Designing a minibinder against a PilZ domain protein

The surface our binder covers is a patch of hydrophobic side chains on the strands and loops of a PilZ domain-containing protein from an Acidobacteriota bacterium. Around it lie basic residues, an acidic loop and exposed backbone groups. We begin with a helical minibinder of 87 residues.

Target sequence: MSVRSFPASEQRRSKRVVTKIRASVLVNLKGRVERFPCIVVNRSEGGLRLRGSFRLKRGQGVEISFDDDLLTVQCRVRWVGEGEAGLETV

Starting binder: MEEEEEEIKDREVIKFLREFYFFLRRILKKKRGGGKMSKSTRKELVMYLFMYQVFKKNYRRNPKYLSAEAKRLFKEVREAMKELRRA

A model of the two together, with the target as the first chain:
């Protein structure tokens, strides 16, 4: 019972929610759209944190697509780390 | 696996889907009227899309209680998203 299951900002609720969501990052590389699978591991104010094997650069324009590409949303890469990236909506 | 012990209640899903549906209809009406989606609206859209996937995934883990109303709303929201994509 001493194990904390998530950060303090993820306060206890009456329900348990799986928040790791499969998505795709779409990148336009000289007229060709490349799709990179990823997992959205959390949501923060105005942004998304992703895990995946991708070559993104800070400031790069991308689109995020959940599920089956019904809608995509334009984003910009805010930061990059080891197998991770942060996106912000533009 | 503690996050698998609880269920998202049907009432919460219905409330979310209704809010998301009305949000999509507002955007669609504005876009068809020649307006543009603001940055803050696009930010809100990303949050709704993420939460939509969260609810959808969590219902798959607990399939036994999806009410007829929730099923209908999932379908209506999906159709609204298709309309918005085409607009």
């Amino acid at each position: 019972m001493s194990v904390r299951s998530f950060p303090a900002s993820e306060q206890r609720r009456s329900k348990r929610v799986v928040t790791k969501i499969r998505a795709s990052v779409l990148v336009n590389l000289k007229g060709r759209v490349e799709r990179f699978p990823c997992i959205v591991v959390n949501r923060s104010e105005g942004g998304l944190r992703l895990r995946g094997s991708f070559r993104l650069k800070r400031g790069q324009g991308v689109e995020i697509s959940f599920d089956d590409d019904l809608l995509t949303v334009q984003c910009r890469v805010r930061w990059v780390g080891e197998g991770e990236a942060g996106l912000e909506t533009v | 696996m503690e996050e698998e012990e609880e269920e998202i209640k049907d009432r919460e899903v219905i409330k979310f889907l209704r809010e998301f549906y009305f949000f999509l209809r507002r955007i669609l009406k504005k876009k068809r009227g020649g307006g543009k989606m603001s940055k803050s609206t696009r930010k809100e859209l990303v949050m709704y899309l993420f939460m939509y996937q969260v609810f959808k995934k969590n219902y798959r883990r607990n399939p036994k209680y999806l009410s007829a109303e929730a099923k209908r709303l999932f379908k209506e929201v999906r159709e609204a998203m298709k309309e918005l994509r085409r607009a």

The binder's second helix lays L45, V46, L49 and F50 across a patch that includes target I21, L48, F66, L71 and V73, while its third helix covers target L70 and L71. All structures and effects here come from computation, with none measured by experiment.

We start with E3->Y, which is expected to leave affinity about the same. In the binder's N-terminal loop, the glutamate only grazes target R16 and V18, and the tyrosine finds no lasting partner. We keep the starting design.

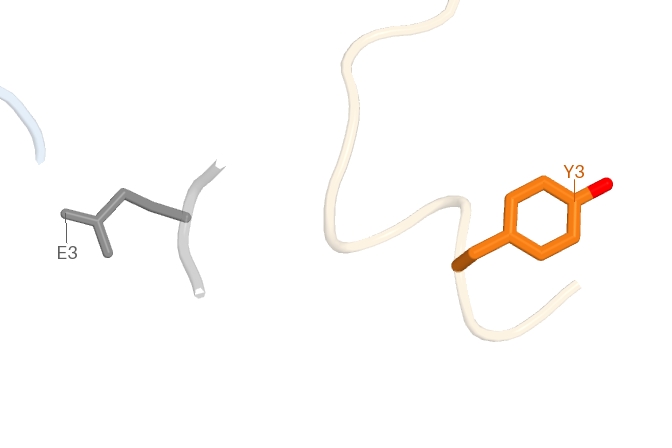
E3->Y, with the old side chain gray and the new one orange; target residues, blue in other close-ups, are too distant to be drawn. Throughout, dashed lines are the polar contacts of just the one model drawn; the text goes by what most predictions agree on, which may be fewer bonds.

In the same loop, E6->A is predicted neither to stabilize nor to destabilize the complex. Alanine gives up the glutamate's faint contact with target S14 and R16, which suggests that this contact is worth little. E6 stays.

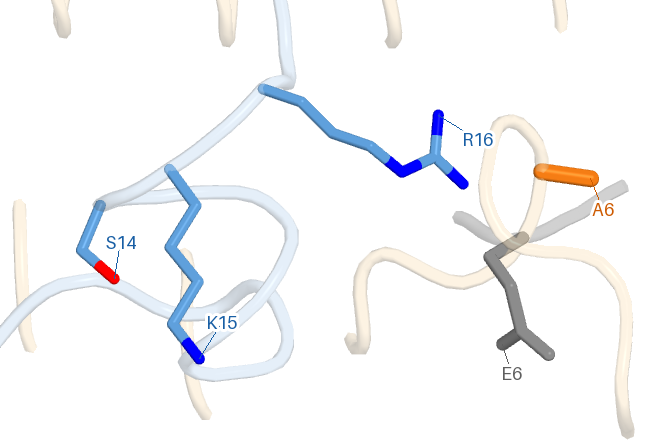
E6->A beside target S14, K15 and R16.

Moving to the second helix, we try M47->Q, with little change in expected affinity. Methionine merely brushes target R43 and S44, whereas glutamine lies against R43 and hydrogen bonds to it and to the S44 backbone. Binder M51 also reaches target R43, but binder K56 loses its salt bridge to target D67. The gains and the loss may cancel, and we retain methionine.

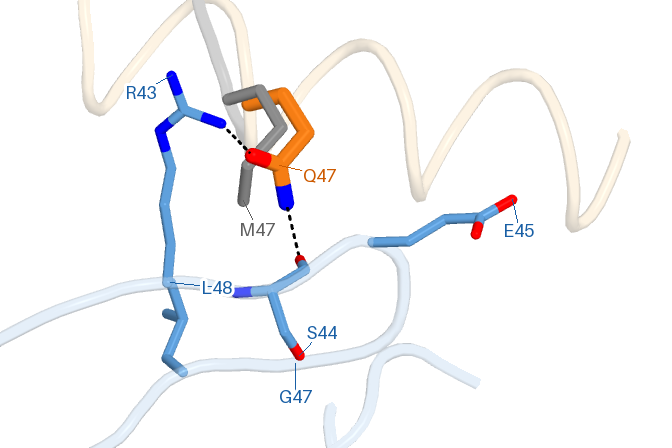
M47->Q with target R43, S44, E45, G47 and L48.

With E6->D, the predicted stability of the complex holds level. The shorter acid settles against target K15 and R16, and binder V54 meets target T19, while the salt bridge from binder R78 to target D68 disappears. An acid suits those basic neighbors, but with no net benefit it is not carried forward.

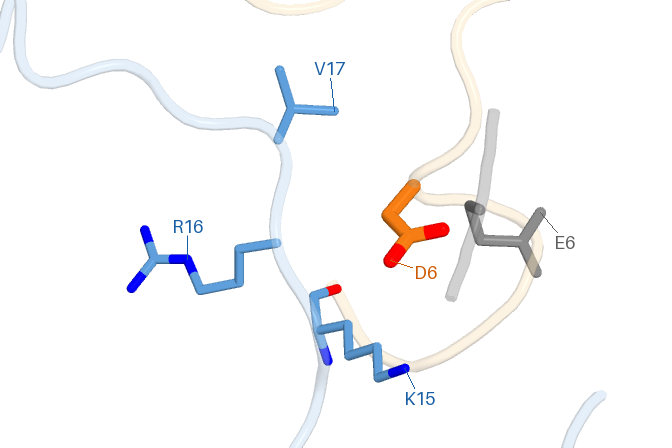
E6->D near target K15, R16 and V17, with the old binder overlaid on the new pose.

The pair E3->P + F50->V is expected neither to enhance nor to reduce affinity. Proline in the loop makes no persistent contact. On the second helix, valine still reaches target R43 and F66 but loses the ring's contacts with T19, I21 and V40, and the binder repositions. The contacts do not explain why this loss is tolerated. We adopt neither substitution.

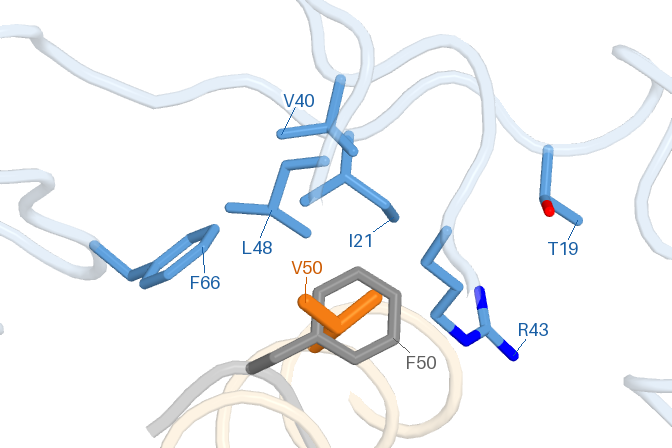
F50->V among target T19, I21, V40, R43, L48 and F66.

Next is E3->W, for which predicted affinity is essentially unchanged. The large indole rests on target V17 and T19, where glutamate only skimmed R16 and V18. Contact from a probably flexible terminus may buy little, and the starting design stands.

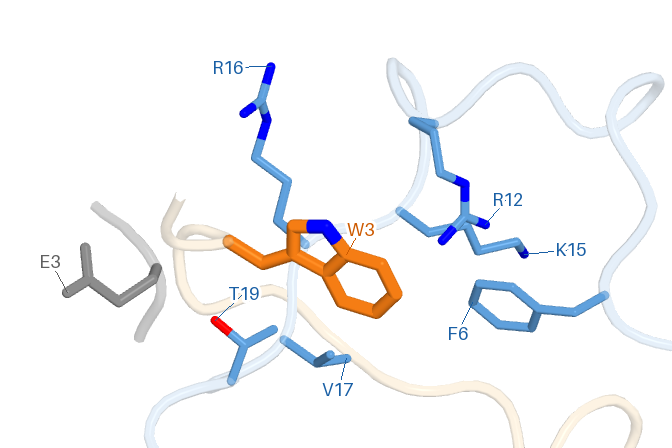
E3->W with target residues including R16, V17 and T19, the old binder overlaid on the new pose.

Q53->K + R78->K has no clear effect on the modelled stability of the complex. On the second helix, K53 keeps the contact with target I21 and exchanges packing against F66 and D67 for hydrogen bonds to the backbone of R22 and F66. On the third, K78 loses the salt bridge to target D68 and scarcely reaches L70. One change may offset the other, and both are set aside.

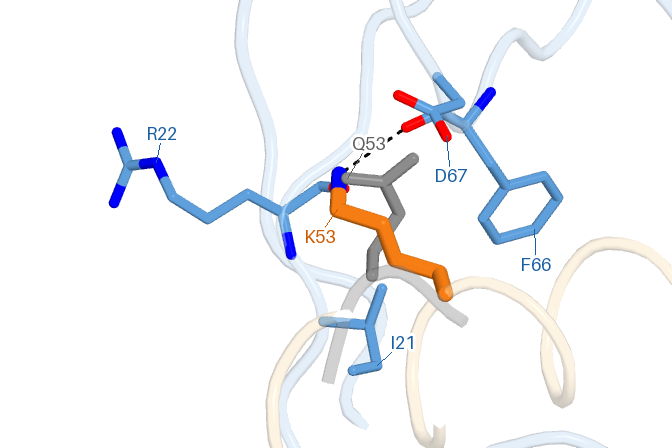
Q53->K with target I21, R22, F66 and D67.

L45->M + R78->I is predicted to destabilize the complex. On the second helix, methionine contacts target L71 instead of V73. Isoleucine at 78 cannot form the salt bridge to target D68 and also lets go of L70. The binder moves, and its K39 leaves target V90. Since other designs lose that salt bridge without penalty, the lost packing is a likelier cause, though we cannot blame either substitution alone. We discard the pair.

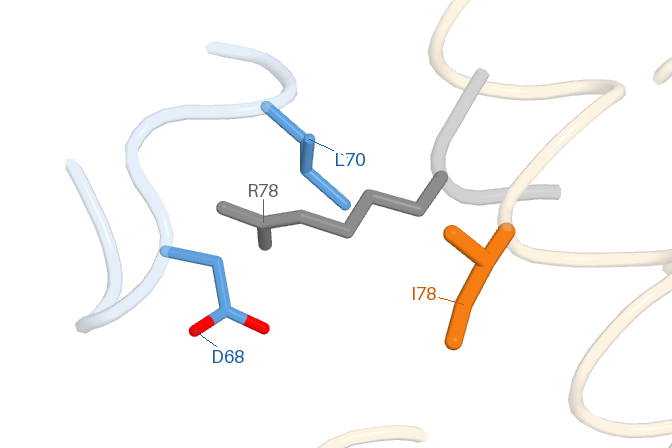
R78->I beside target D68 and L70.

On the third helix, M81->L is expected to reduce affinity. Both side chains touch target L70 and L71, but with leucine the binder sits differently, separating binder L45 from target V73 and binder R78 from target D68. Perhaps branched leucine cannot fit where flexible methionine does. Notice that this design and the previous one both lose the contact between position 45 and target V73. We keep M81.

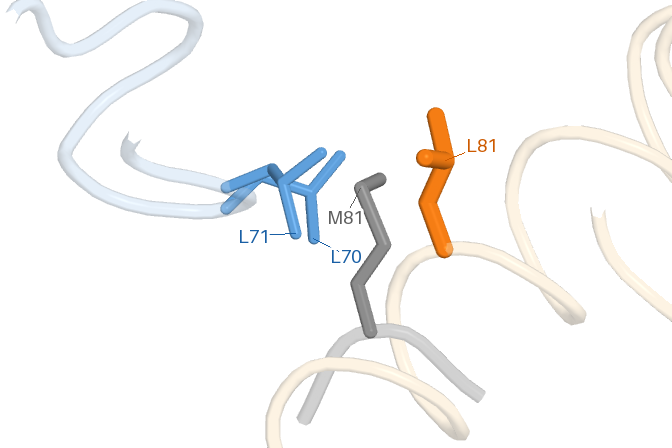
M81->L against target L70 and L71.

Back in the N-terminal loop, E6->V makes no appreciable difference to predicted affinity. Valine loses the fleeting contact with target S14 and R16 and finds no hydrophobic partner. With alanine, aspartate and valine all tolerated, this position seems undemanding, and we leave it alone.

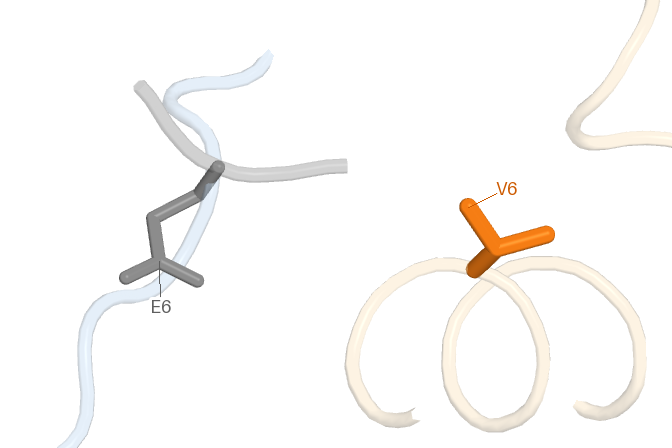
E6->V, with the old binder overlaid on the new pose and no target residue near enough to draw.

For K43->I, on the second helix, the complex is predicted to be about as stable as before. Isoleucine lies against target G46 and T89 just as lysine does, so the charge appears dispensable. The binder adjusts its position, and its K82 loses target L70. The substitution is not kept.

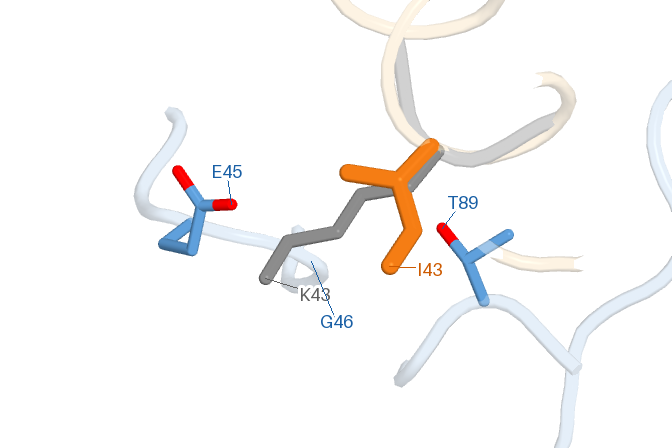
K43->I with target E45, G46 and T89.

E12->D + Q53->A leaves expected affinity roughly where it was. Position 12, on the binder's first helix, has no regular target partner with either acid. Alanine at 53 retains target I21 but gives up F66 and D67 as the binder resettles, suggesting that the glutamine's reach is not essential. We continue from the starting design.

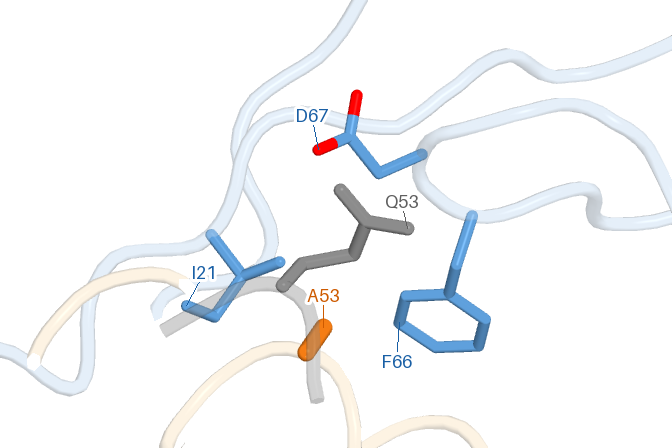
Q53->A with target I21, F66 and D67.

Now take V46->L, which is predicted to stabilize the complex. Valine on the second helix already touches target L48 and V73, and leucine, one carbon larger, extends to T89 as well. The binder shifts so that its M47 meets target G47, and its F50 gains target L48 while losing F66. The likely explanation is that leucine fills this hydrophobic space more completely. This becomes the best design so far, and we build on it.

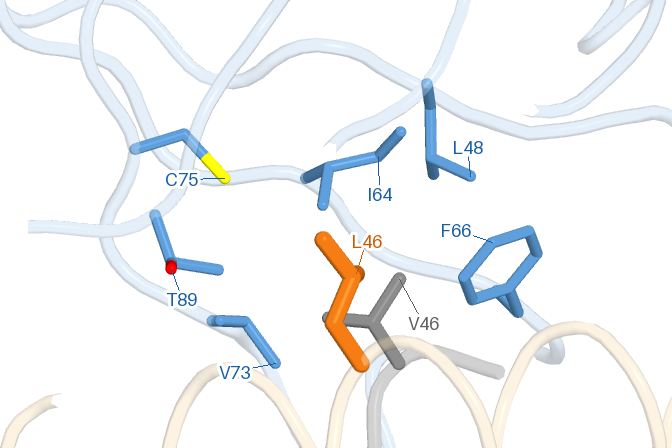
V46->L among target L48, I64, F66, V73, C75 and T89.

On that background, E12->T + L84->F is expected to give similar affinity. Position 12 still has no sustained contact. On the third helix, phenylalanine touches target L71 just as leucine does, so the extra bulk finds no new partner. The binder also moves, and its E7 loses target K15. Neither substitution is retained.

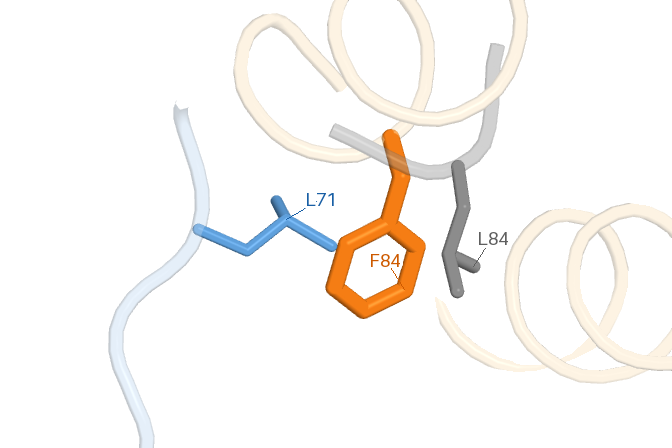
L84->F beside target L71.

With E12->Q + Y65->H, predicted stability is close to that of the best design so far. Neither the helix position 12 nor the loop position 65 engages the target consistently, before or after. Binder F50 regains target F66 without evident benefit, and we pass over the pair.

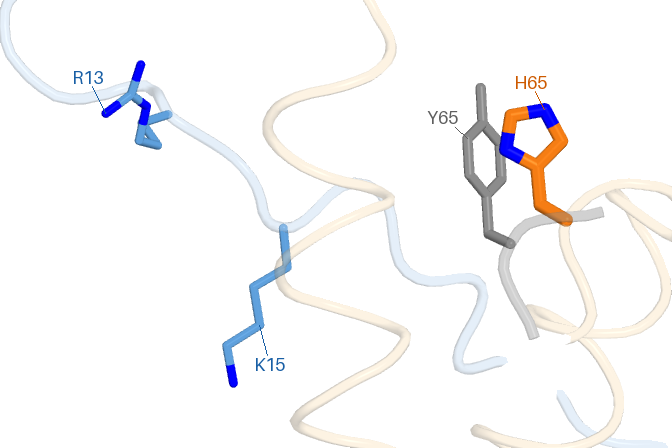
Y65->H with target R13 and K15.

K39->E reverses a charge on the second helix and has little effect on expected affinity. Both residues lean on target V90, presumably through the hydrocarbon part of the side chain. As the binder rearranges, its F50 picks up target F66 and its E7 leaves target K15. We stay with lysine.

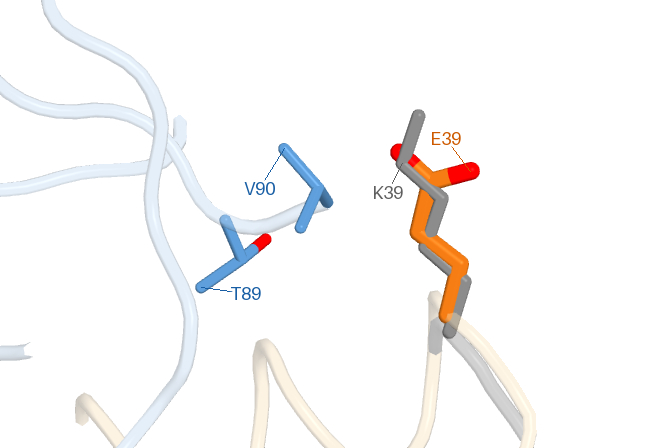
K39->E near target T89 and V90.

F50->Y + K56->L, both on the second helix, is expected to enhance affinity. Tyrosine preserves the ring's contacts with target I21, V40, R43 and L48, adds N42 and F66, and hydrogen bonds to the backbone of T19. Leucine at 56 gives up the salt bridge to target D67 and finds nothing in its place, while binder E7 loses target K15. The tyrosine is the plausible source of the gain, since it combines hydrophobic packing with a polar anchor, but no design separates the two substitutions. Both join L46 in the best design so far.

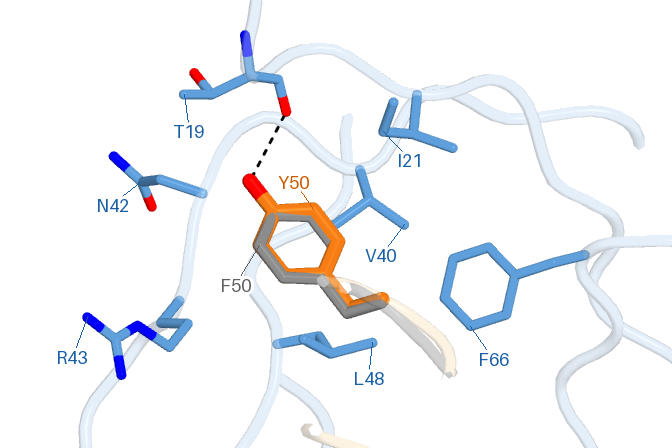
F50->Y among target T19, I21, V40, N42, R43, L48 and F66.

From there, E4->D + M47->G is predicted to leave the complex about equally stable. Loop position 4 has no settled contact either way. Methionine 47 now lies against target R43, G47 and L48, and glycine keeps only a trace of contact with R43. Glycine also tends to weaken helices, so this tolerance is surprising, and the contacts do not account for it. We keep E4 and M47.

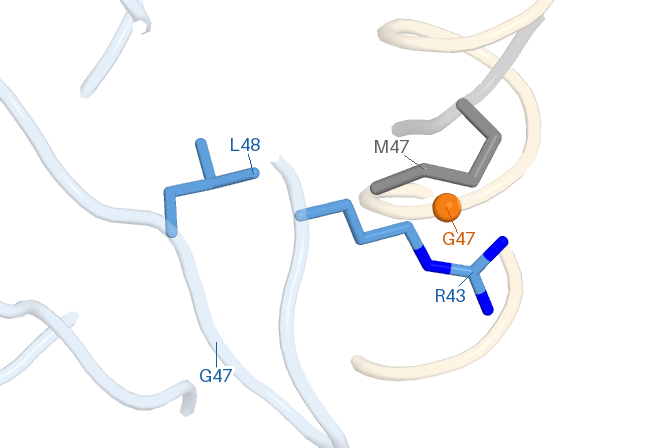
M47->G with target R43, G47 and L48.

K39->R + M47->G brings no clear change in predicted affinity. Arginine keeps the contact with target V90 and adds a hydrogen bond to the T89 backbone, while glycine again sheds the methionine's packing. Binder E6 loses target R16, and binder Y50 loses target L48. Because glycine was also tolerated without the arginine, we have no evidence that the new hydrogen bond adds much. Neither substitution is carried forward.

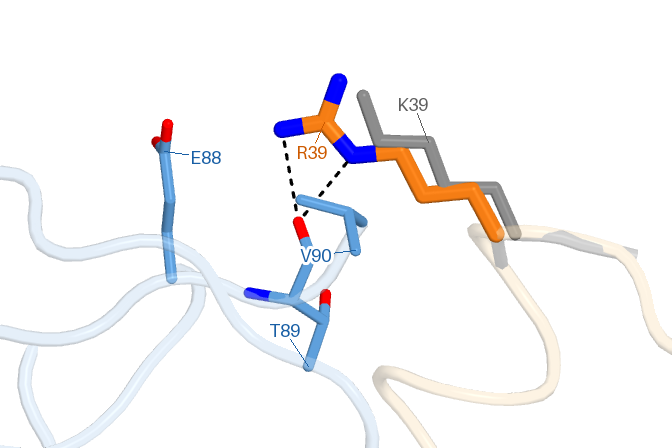
K39->R beside target E88, T89 and V90.

The best design overall is therefore V46->L + F50->Y + K56->L, which is expected to enhance affinity greatly over the starting binder.

Final binder: MEEEEEEIKDREVIKFLREFYFFLRRILKKKRGGGKMSKSTRKELLMYLYMYQVFLKNYRRNPKYLSAEAKRLFKEVREAMKELRRA

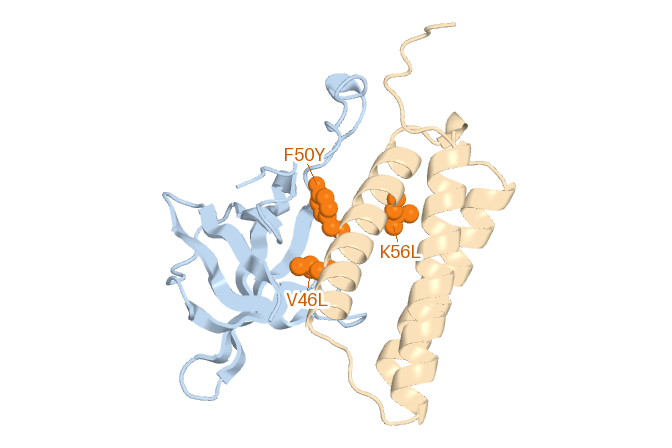
The whole final complex, with the target pale blue, the binder pale orange and the substituted side chains L46, Y50 and L56 as orange spheres.

So what does this target want? The predictions favor a second helix that fills its hydrophobic patch, with leucine at binder position 46 against target L48, V73 and T89, flanked by binder L45 and L49. At 50 they favor tyrosine, which packs broadly and bonds to the target T19 backbone, although we see its benefit only together with leucine at 56. On the third helix they prefer methionine to leucine at 81, over target L70 and L71. Around this core, binder R42, K57, N58 and R85 hydrogen bond to the target backbone, though no substitution tests them.

The predictions argue against M81->L and the combination L45->M + R78->I, both of which take position 45 off target V73. They offer little reward for reworking the binder's N-terminal loop, its position 12, or its charges at 39 and 43. On this surface, the fit of the central side chains appears to count for more than charge at the rim.